Side-chain substitutions in a minibinder against the F1845 fimbrial protein

The starting design was a 90-residue minibinder that laid its second and third helices, with their neighboring loops, across strands of the F1845 fimbrial protein of Escherichia coli. All structures here were modeled, so every binding effect is a prediction rather than a measurement.

Target sequence: MKKLAIMAAASMIFTVGSAQATFQASGTTGITTLTVTEECRVQVGNVTATLARSKLKDDTAIGVIGVTALGCNGLQAALQADPDNYDATNLYMTSRNHDKLNVKLKATDGSSWTYGNGVFYKTEGGNWGGHVGISVDGNQTDKPTGEYTLNLTGGYWTN

Starting design: SEEEEEIREEAIRRLEEMKERVKNEPEGVEIVNVALEYAIYQENIKDALEGMKKTLKFLKKVPKYENFLDFIDELEEIVEELLEKVDALN

On binder helix 2, V34 and E37 rested against target H131, to which E37 also hydrogen-bonded. Binder Y38 hydrogen-bonded to target T108 and the H131 backbone, while Y41 covered target T68, L70 and G129. From the following loop, Q42 hydrogen-bonded to target D109 and the G129 backbone. On helix 3, T55 hydrogen-bonded to target T108, F58 lay across target A61, V64, T108 and G133, and L59 met target V64. Binder loop residues V62 and P63 touched target G63 and L51, respectively. Each mutant was made from the working design, meaning the best one so far.

1. The K54R/P63M mutant was predicted to bind less tightly than the starting design. Binder K54, on helix 3, had only grazed target T108, D109 and G110, while P63 had rested on target L51. The mutant could not be placed reliably on the target, so its contacts offered no explanation, and neither substitution was kept.

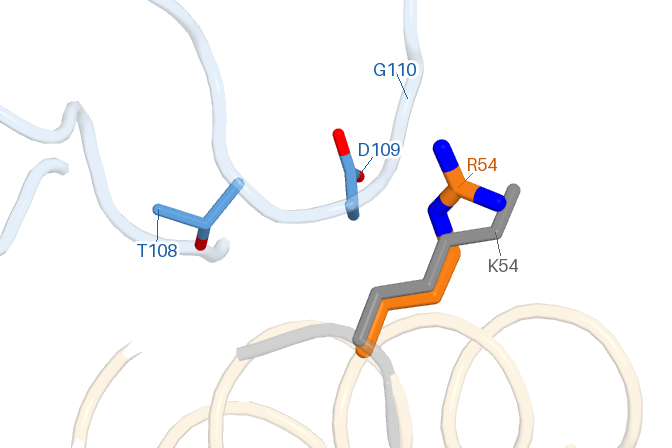
Binder K54R is shown near target T108, D109 and G110, with the old side chain gray, the new one orange and target residues blue. Here and below, any dashes link polar atoms that lie close in one sampled model; some don't hold up in repeat predictions, and the text doesn't count them.

2. When F58T/K64S was introduced, the computed verdict for binding was impairment. The binder's F58 ring had spanned the target patch around V64, whereas loop residue K64 had merely brushed target T48. No trustworthy arrangement emerged for the mutant. Trading a broad ring for a small polar side chain was the likelier cause, although the pairing left that unproven.

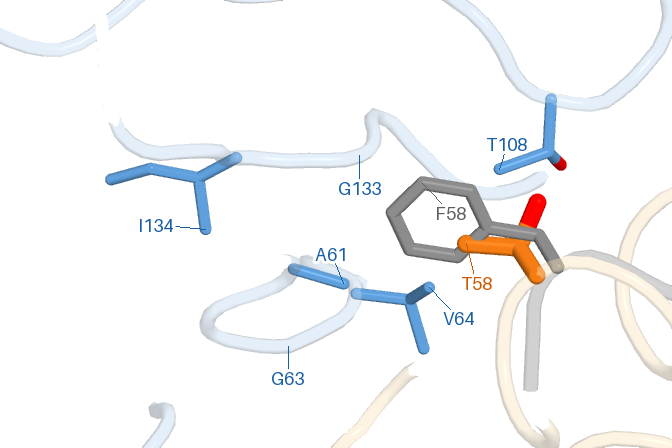
Binder F58T is shown with target A61, V64, T108 and G133.

3. Relative to the working design, F58L/L59V seemed to disfavor complex formation in the model. Both original helix 3 residues had leaned on target V64, and where their replacements sat was uncertain. Since both substitutions preserved nonpolar character while reducing size, hydrophobicity alone was probably insufficient here.

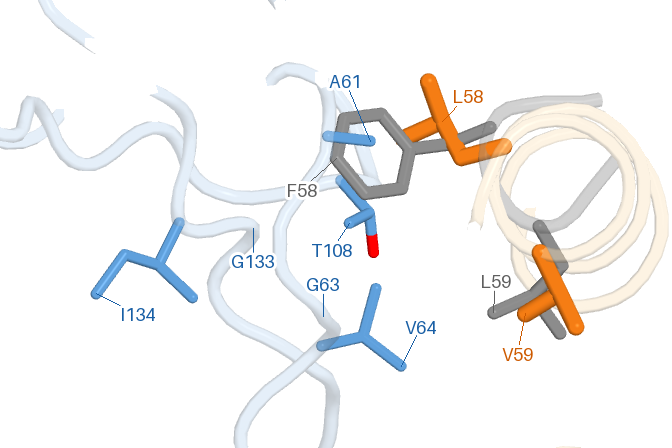
Binder F58L/L59V is shown beside target A61, V64, T108 and G133.

4. Taken alone, K54N was expected to bind about as tightly as the working design. Asparagine skimmed target T108 and D109 much as lysine had, giving up only a glancing touch on G110. The lysine apparently contributed little in this setting, and the starting sequence remained the working design.

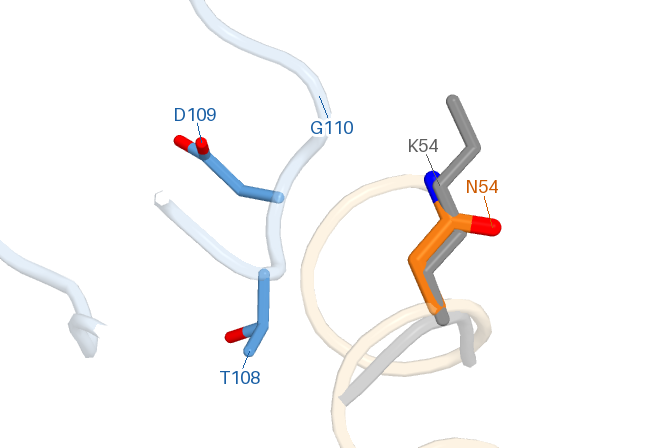
Binder K54N is shown near target T108, D109 and G110.

5. With E37A/L59D, the prediction was impaired binding, and the mutant had no dependable placement. Alanine could not supply the hydrogen bond from binder E37 to target H131, and aspartate put a charge where L59 had met nonpolar target V64. Burying an unpaired charge is generally costly, but the two effects were not separated.

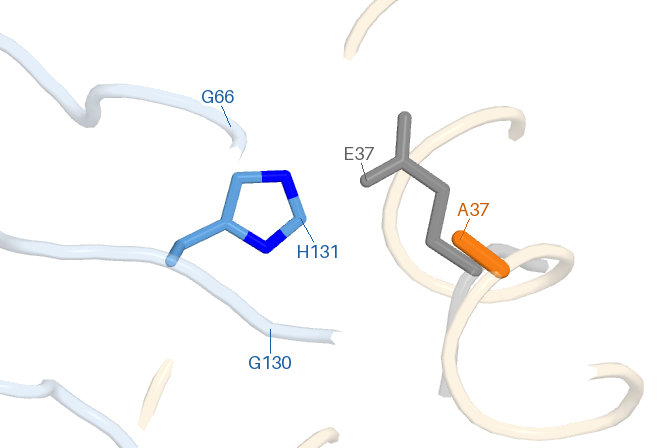
Binder E37A, laid onto the earlier design's pose, is shown with target G66, G130 and H131.

6. Compared with the working design, E37L was predicted to favor complex formation by a large margin. Glutamate had engaged only target H131. Leucine surrendered that hydrogen bond but nestled against target T68, G129, G130 and H131, and elsewhere binder K64 gained a hydrogen bond to target T48. Glycines leave a strand's backbone exposed, and a nonpolar side chain plausibly covered that surface without the cost of stripping water from a carboxylate. This mutant became the working design.

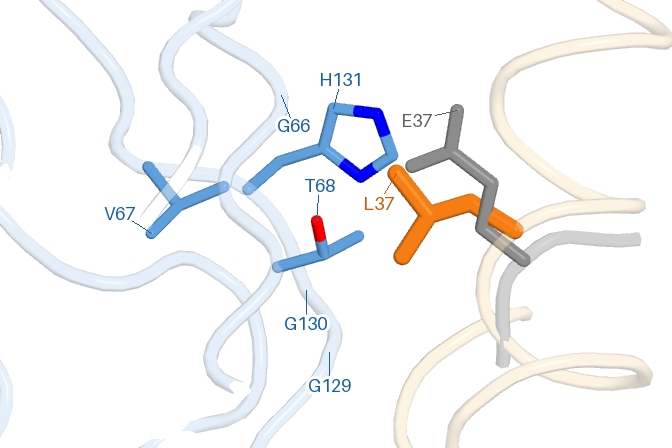
Binder E37L is shown with target T68, G129, G130 and H131.

7. The V34Q/L37E mutant was computed to bind far less tightly than the working design. It undid the leucine substitution and placed a polar amide where binder V34 had touched target H131. The model found no convincing way to seat it. Losing leucine's packing could have explained much of the drop, leaving the effect of V34Q unknown.

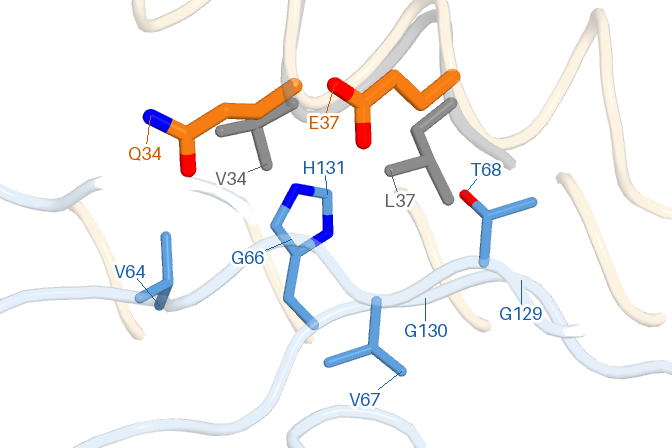
Binder V34Q/L37E is shown near target V64, T68, G129, G130 and H131.

8. When L37W was introduced, the modeled result was weaker binding. Tryptophan retained leucine's partners, extended to target G66 and V67, and hydrogen-bonded to the backbone of target V67 and G130. These added contacts did not explain the loss, though the bulky ring may have fitted with some strain. Leucine stayed.

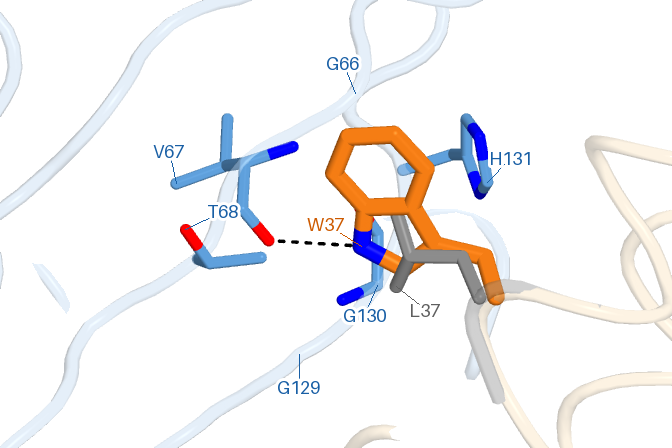
Binder L37W is shown with target G66, V67, T68, G129, G130 and H131.

9. Relative to the working design, F58I strongly disfavored the predicted complex. Phenylalanine had reached target A61, V64, T108 and G133, whereas isoleucine reached only T108. This single substitution isolated the importance of binder position 58 and suggested that a shorter, branched side chain could not cover the patch as a flat ring did.

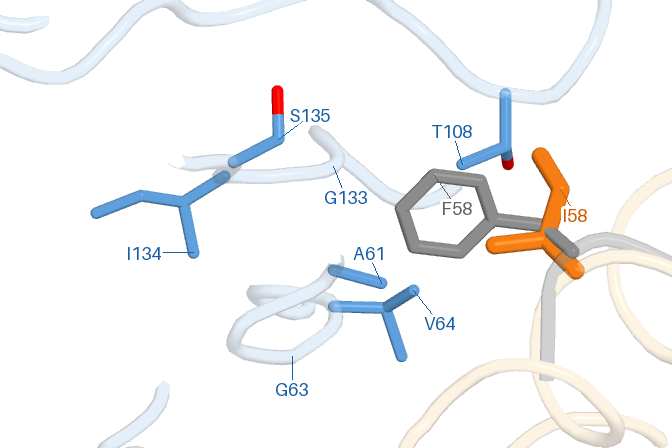
Binder F58I is shown beside target A61, V64, T108 and G133.

10. The F58V/P63F mutant was expected to hold the target less tightly than the working design. Valine at binder position 58 kept only the contact with target T108. In the loop, phenylalanine retained proline's contact with target L51 and added target K55. The missing ring at 58 was again the probable cause, and neither substitution was carried forward.

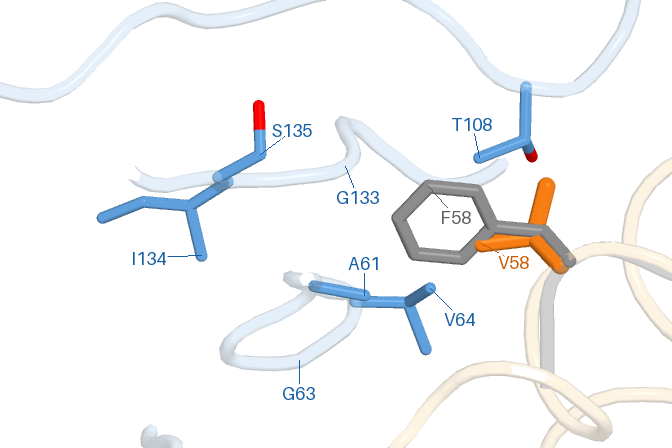
Binder F58V is shown near target A61, V64, T108 and G133.

11. With V62I/P63A, the computed verdict for binding was improvement. Binder I62 lay against target G63 just as valine had, while A63 made only faint contact with target L51, on which proline had rested. The contacts did not account for the gain. A larger side chain at 62 or a less constrained backbone at 63 may have helped the loop settle. Both substitutions entered the working design.

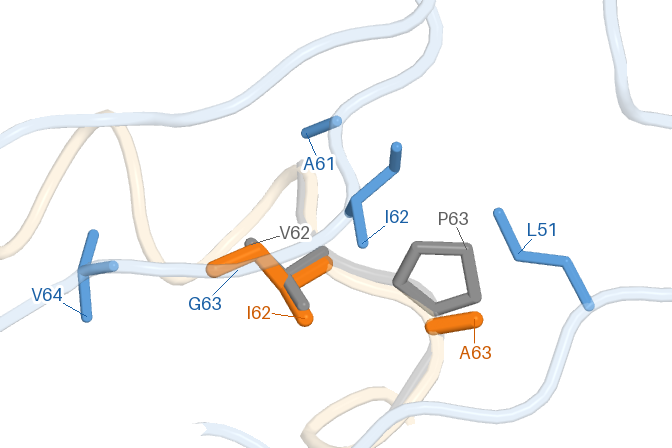
Binder V62I/P63A is shown with the target's L51, A61, I62, G63 and V64.

12. Against the working design, K54Q seemed to disfavor complex formation in the model. By this stage binder K54 lay against target D109, whereas glutamine only grazed T108 and D109. Lysine's reach and positive charge may have suited that acidic neighbor. The neutral result for K54N had come in an earlier design, where lysine had little contact to lose.

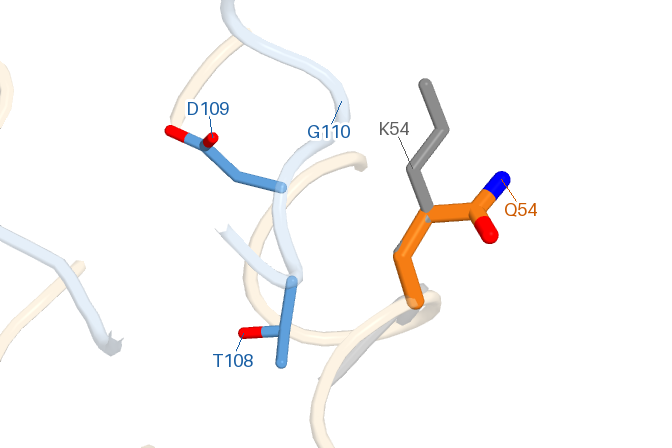
Binder K54Q is shown beside target T108, D109 and G110.

13. The Q42R/F58W mutant was predicted to bind more tightly than the working design. Binder R42 preserved glutamine's hydrogen bond to the target G129 backbone and added a salt bridge with target D109. Binder W58 covered the same target residues as phenylalanine, A61, V64, T108 and G133, with a larger ring system. Charge pairing, broader aromatic coverage or both could have been responsible, and the pair was carried forward.

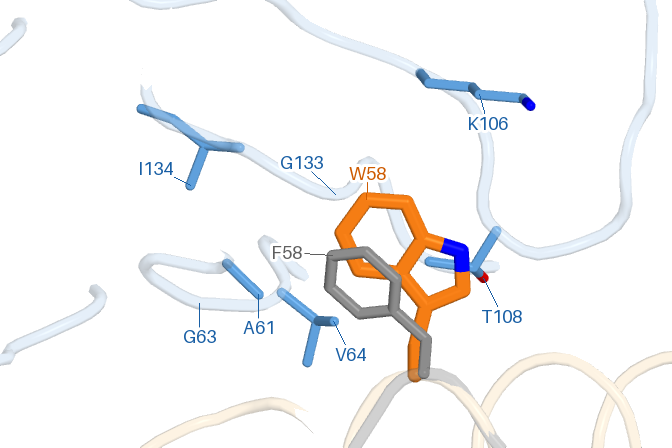
Binder F58W is shown with target A61, V64, K106, T108 and G133.

14. When V34M/R42D was introduced, the prediction was severely impaired binding. Methionine kept valine's contact with target H131 and also reached V64. Aspartate, however, lost both the salt bridge to target D109 and the hydrogen bond to G129, and binder T55 stopped packing against target T108. A short acidic side chain near D109 was the likely problem, although crowding by methionine could not be excluded.

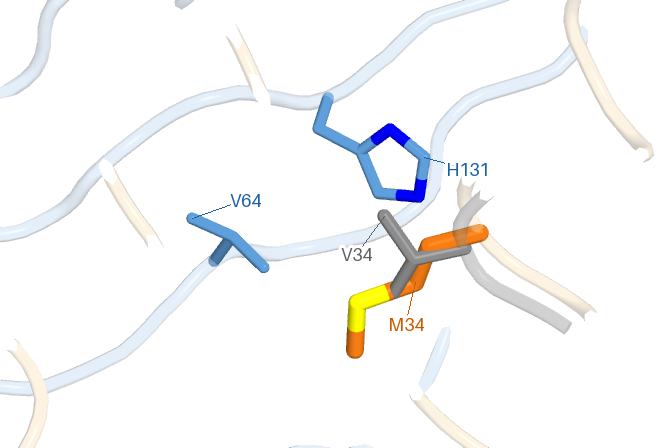
Binder V34M is shown near target V64 and H131.

15. Relative to the working design, Y38W/E66P was computed to disfavor complex formation. Binder W38 still hydrogen-bonded to target H131 but lacked tyrosine's bonds to T108 and the H131 backbone. New packing by binder L37, T55 and W58, on target G66, V64 and I134 respectively, evidently did not compensate. Binder loop position 66 made no lasting target contact in either form, yet proline could have altered the loop, so the lost bonds were only one possible cause.

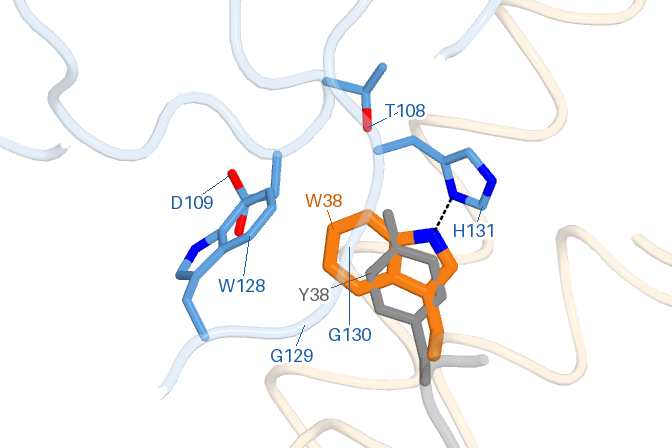
Binder Y38W is shown with target T108, D109, G130 and H131.

16. Taken alone, W58E was expected to bind less tightly than the working design. Glutamate touched only target T108, abandoning tryptophan's contacts with A61, V64 and G133. A charged, flexible side chain appeared poorly suited to this largely nonpolar patch, and tryptophan was retained.

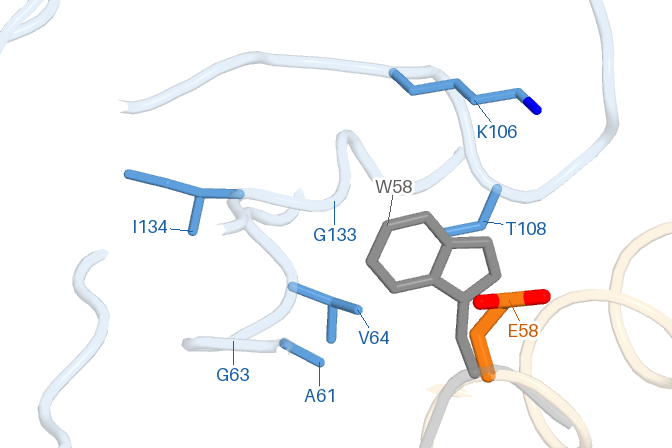
Binder W58E is shown beside target A61, V64, T108 and G133.

The best design overall was mutant 13, which carried E37L/Q42R/F58W/V62I/P63A relative to the start. It was predicted to bind far better than the starting design, and its interface was modeled with confidence.

Final design: SEEEEEIREEAIRRLEEMKERVKNEPEGVEIVNVALLYAIYRENIKDALEGMKKTLKWLKKIAKYENFLDFIDELEEIVEELLEKVDALN

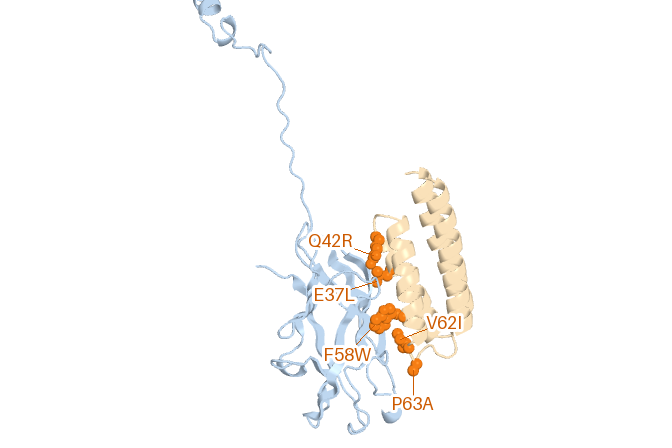
The whole final complex is shown with the target pale blue, the binder pale orange and the side chains that differ from the start as orange spheres.

The predictions favored a binder that covered two patches on the target strands with well-fitted nonpolar side chains. At binder position 37, facing target T68 and G129 through H131, leucine did better than either glutamate or tryptophan and gave the clearest single gain. At position 58, facing target A61, V64, T108 and G133, they favored an aromatic ring, either phenylalanine or tryptophan. Binder V34, Y41 and L59 supplied the surrounding packing, although none was tested alone, and the loop pair I62 and A63 was favored jointly.

Around target T108 and D109, the predictions favored polar partners on the binder: tyrosine at 38 for hydrogen bonding, alongside the unchanged T55, and arginine at 42 and lysine at 54 beside the aspartate. The evidence for 38 and 42 came only from paired substitutions. The choices to avoid, by these predictions, were nonaromatic residues at 58, glutamate or excess bulk at 37, and probably acidic residues at 42 and 59.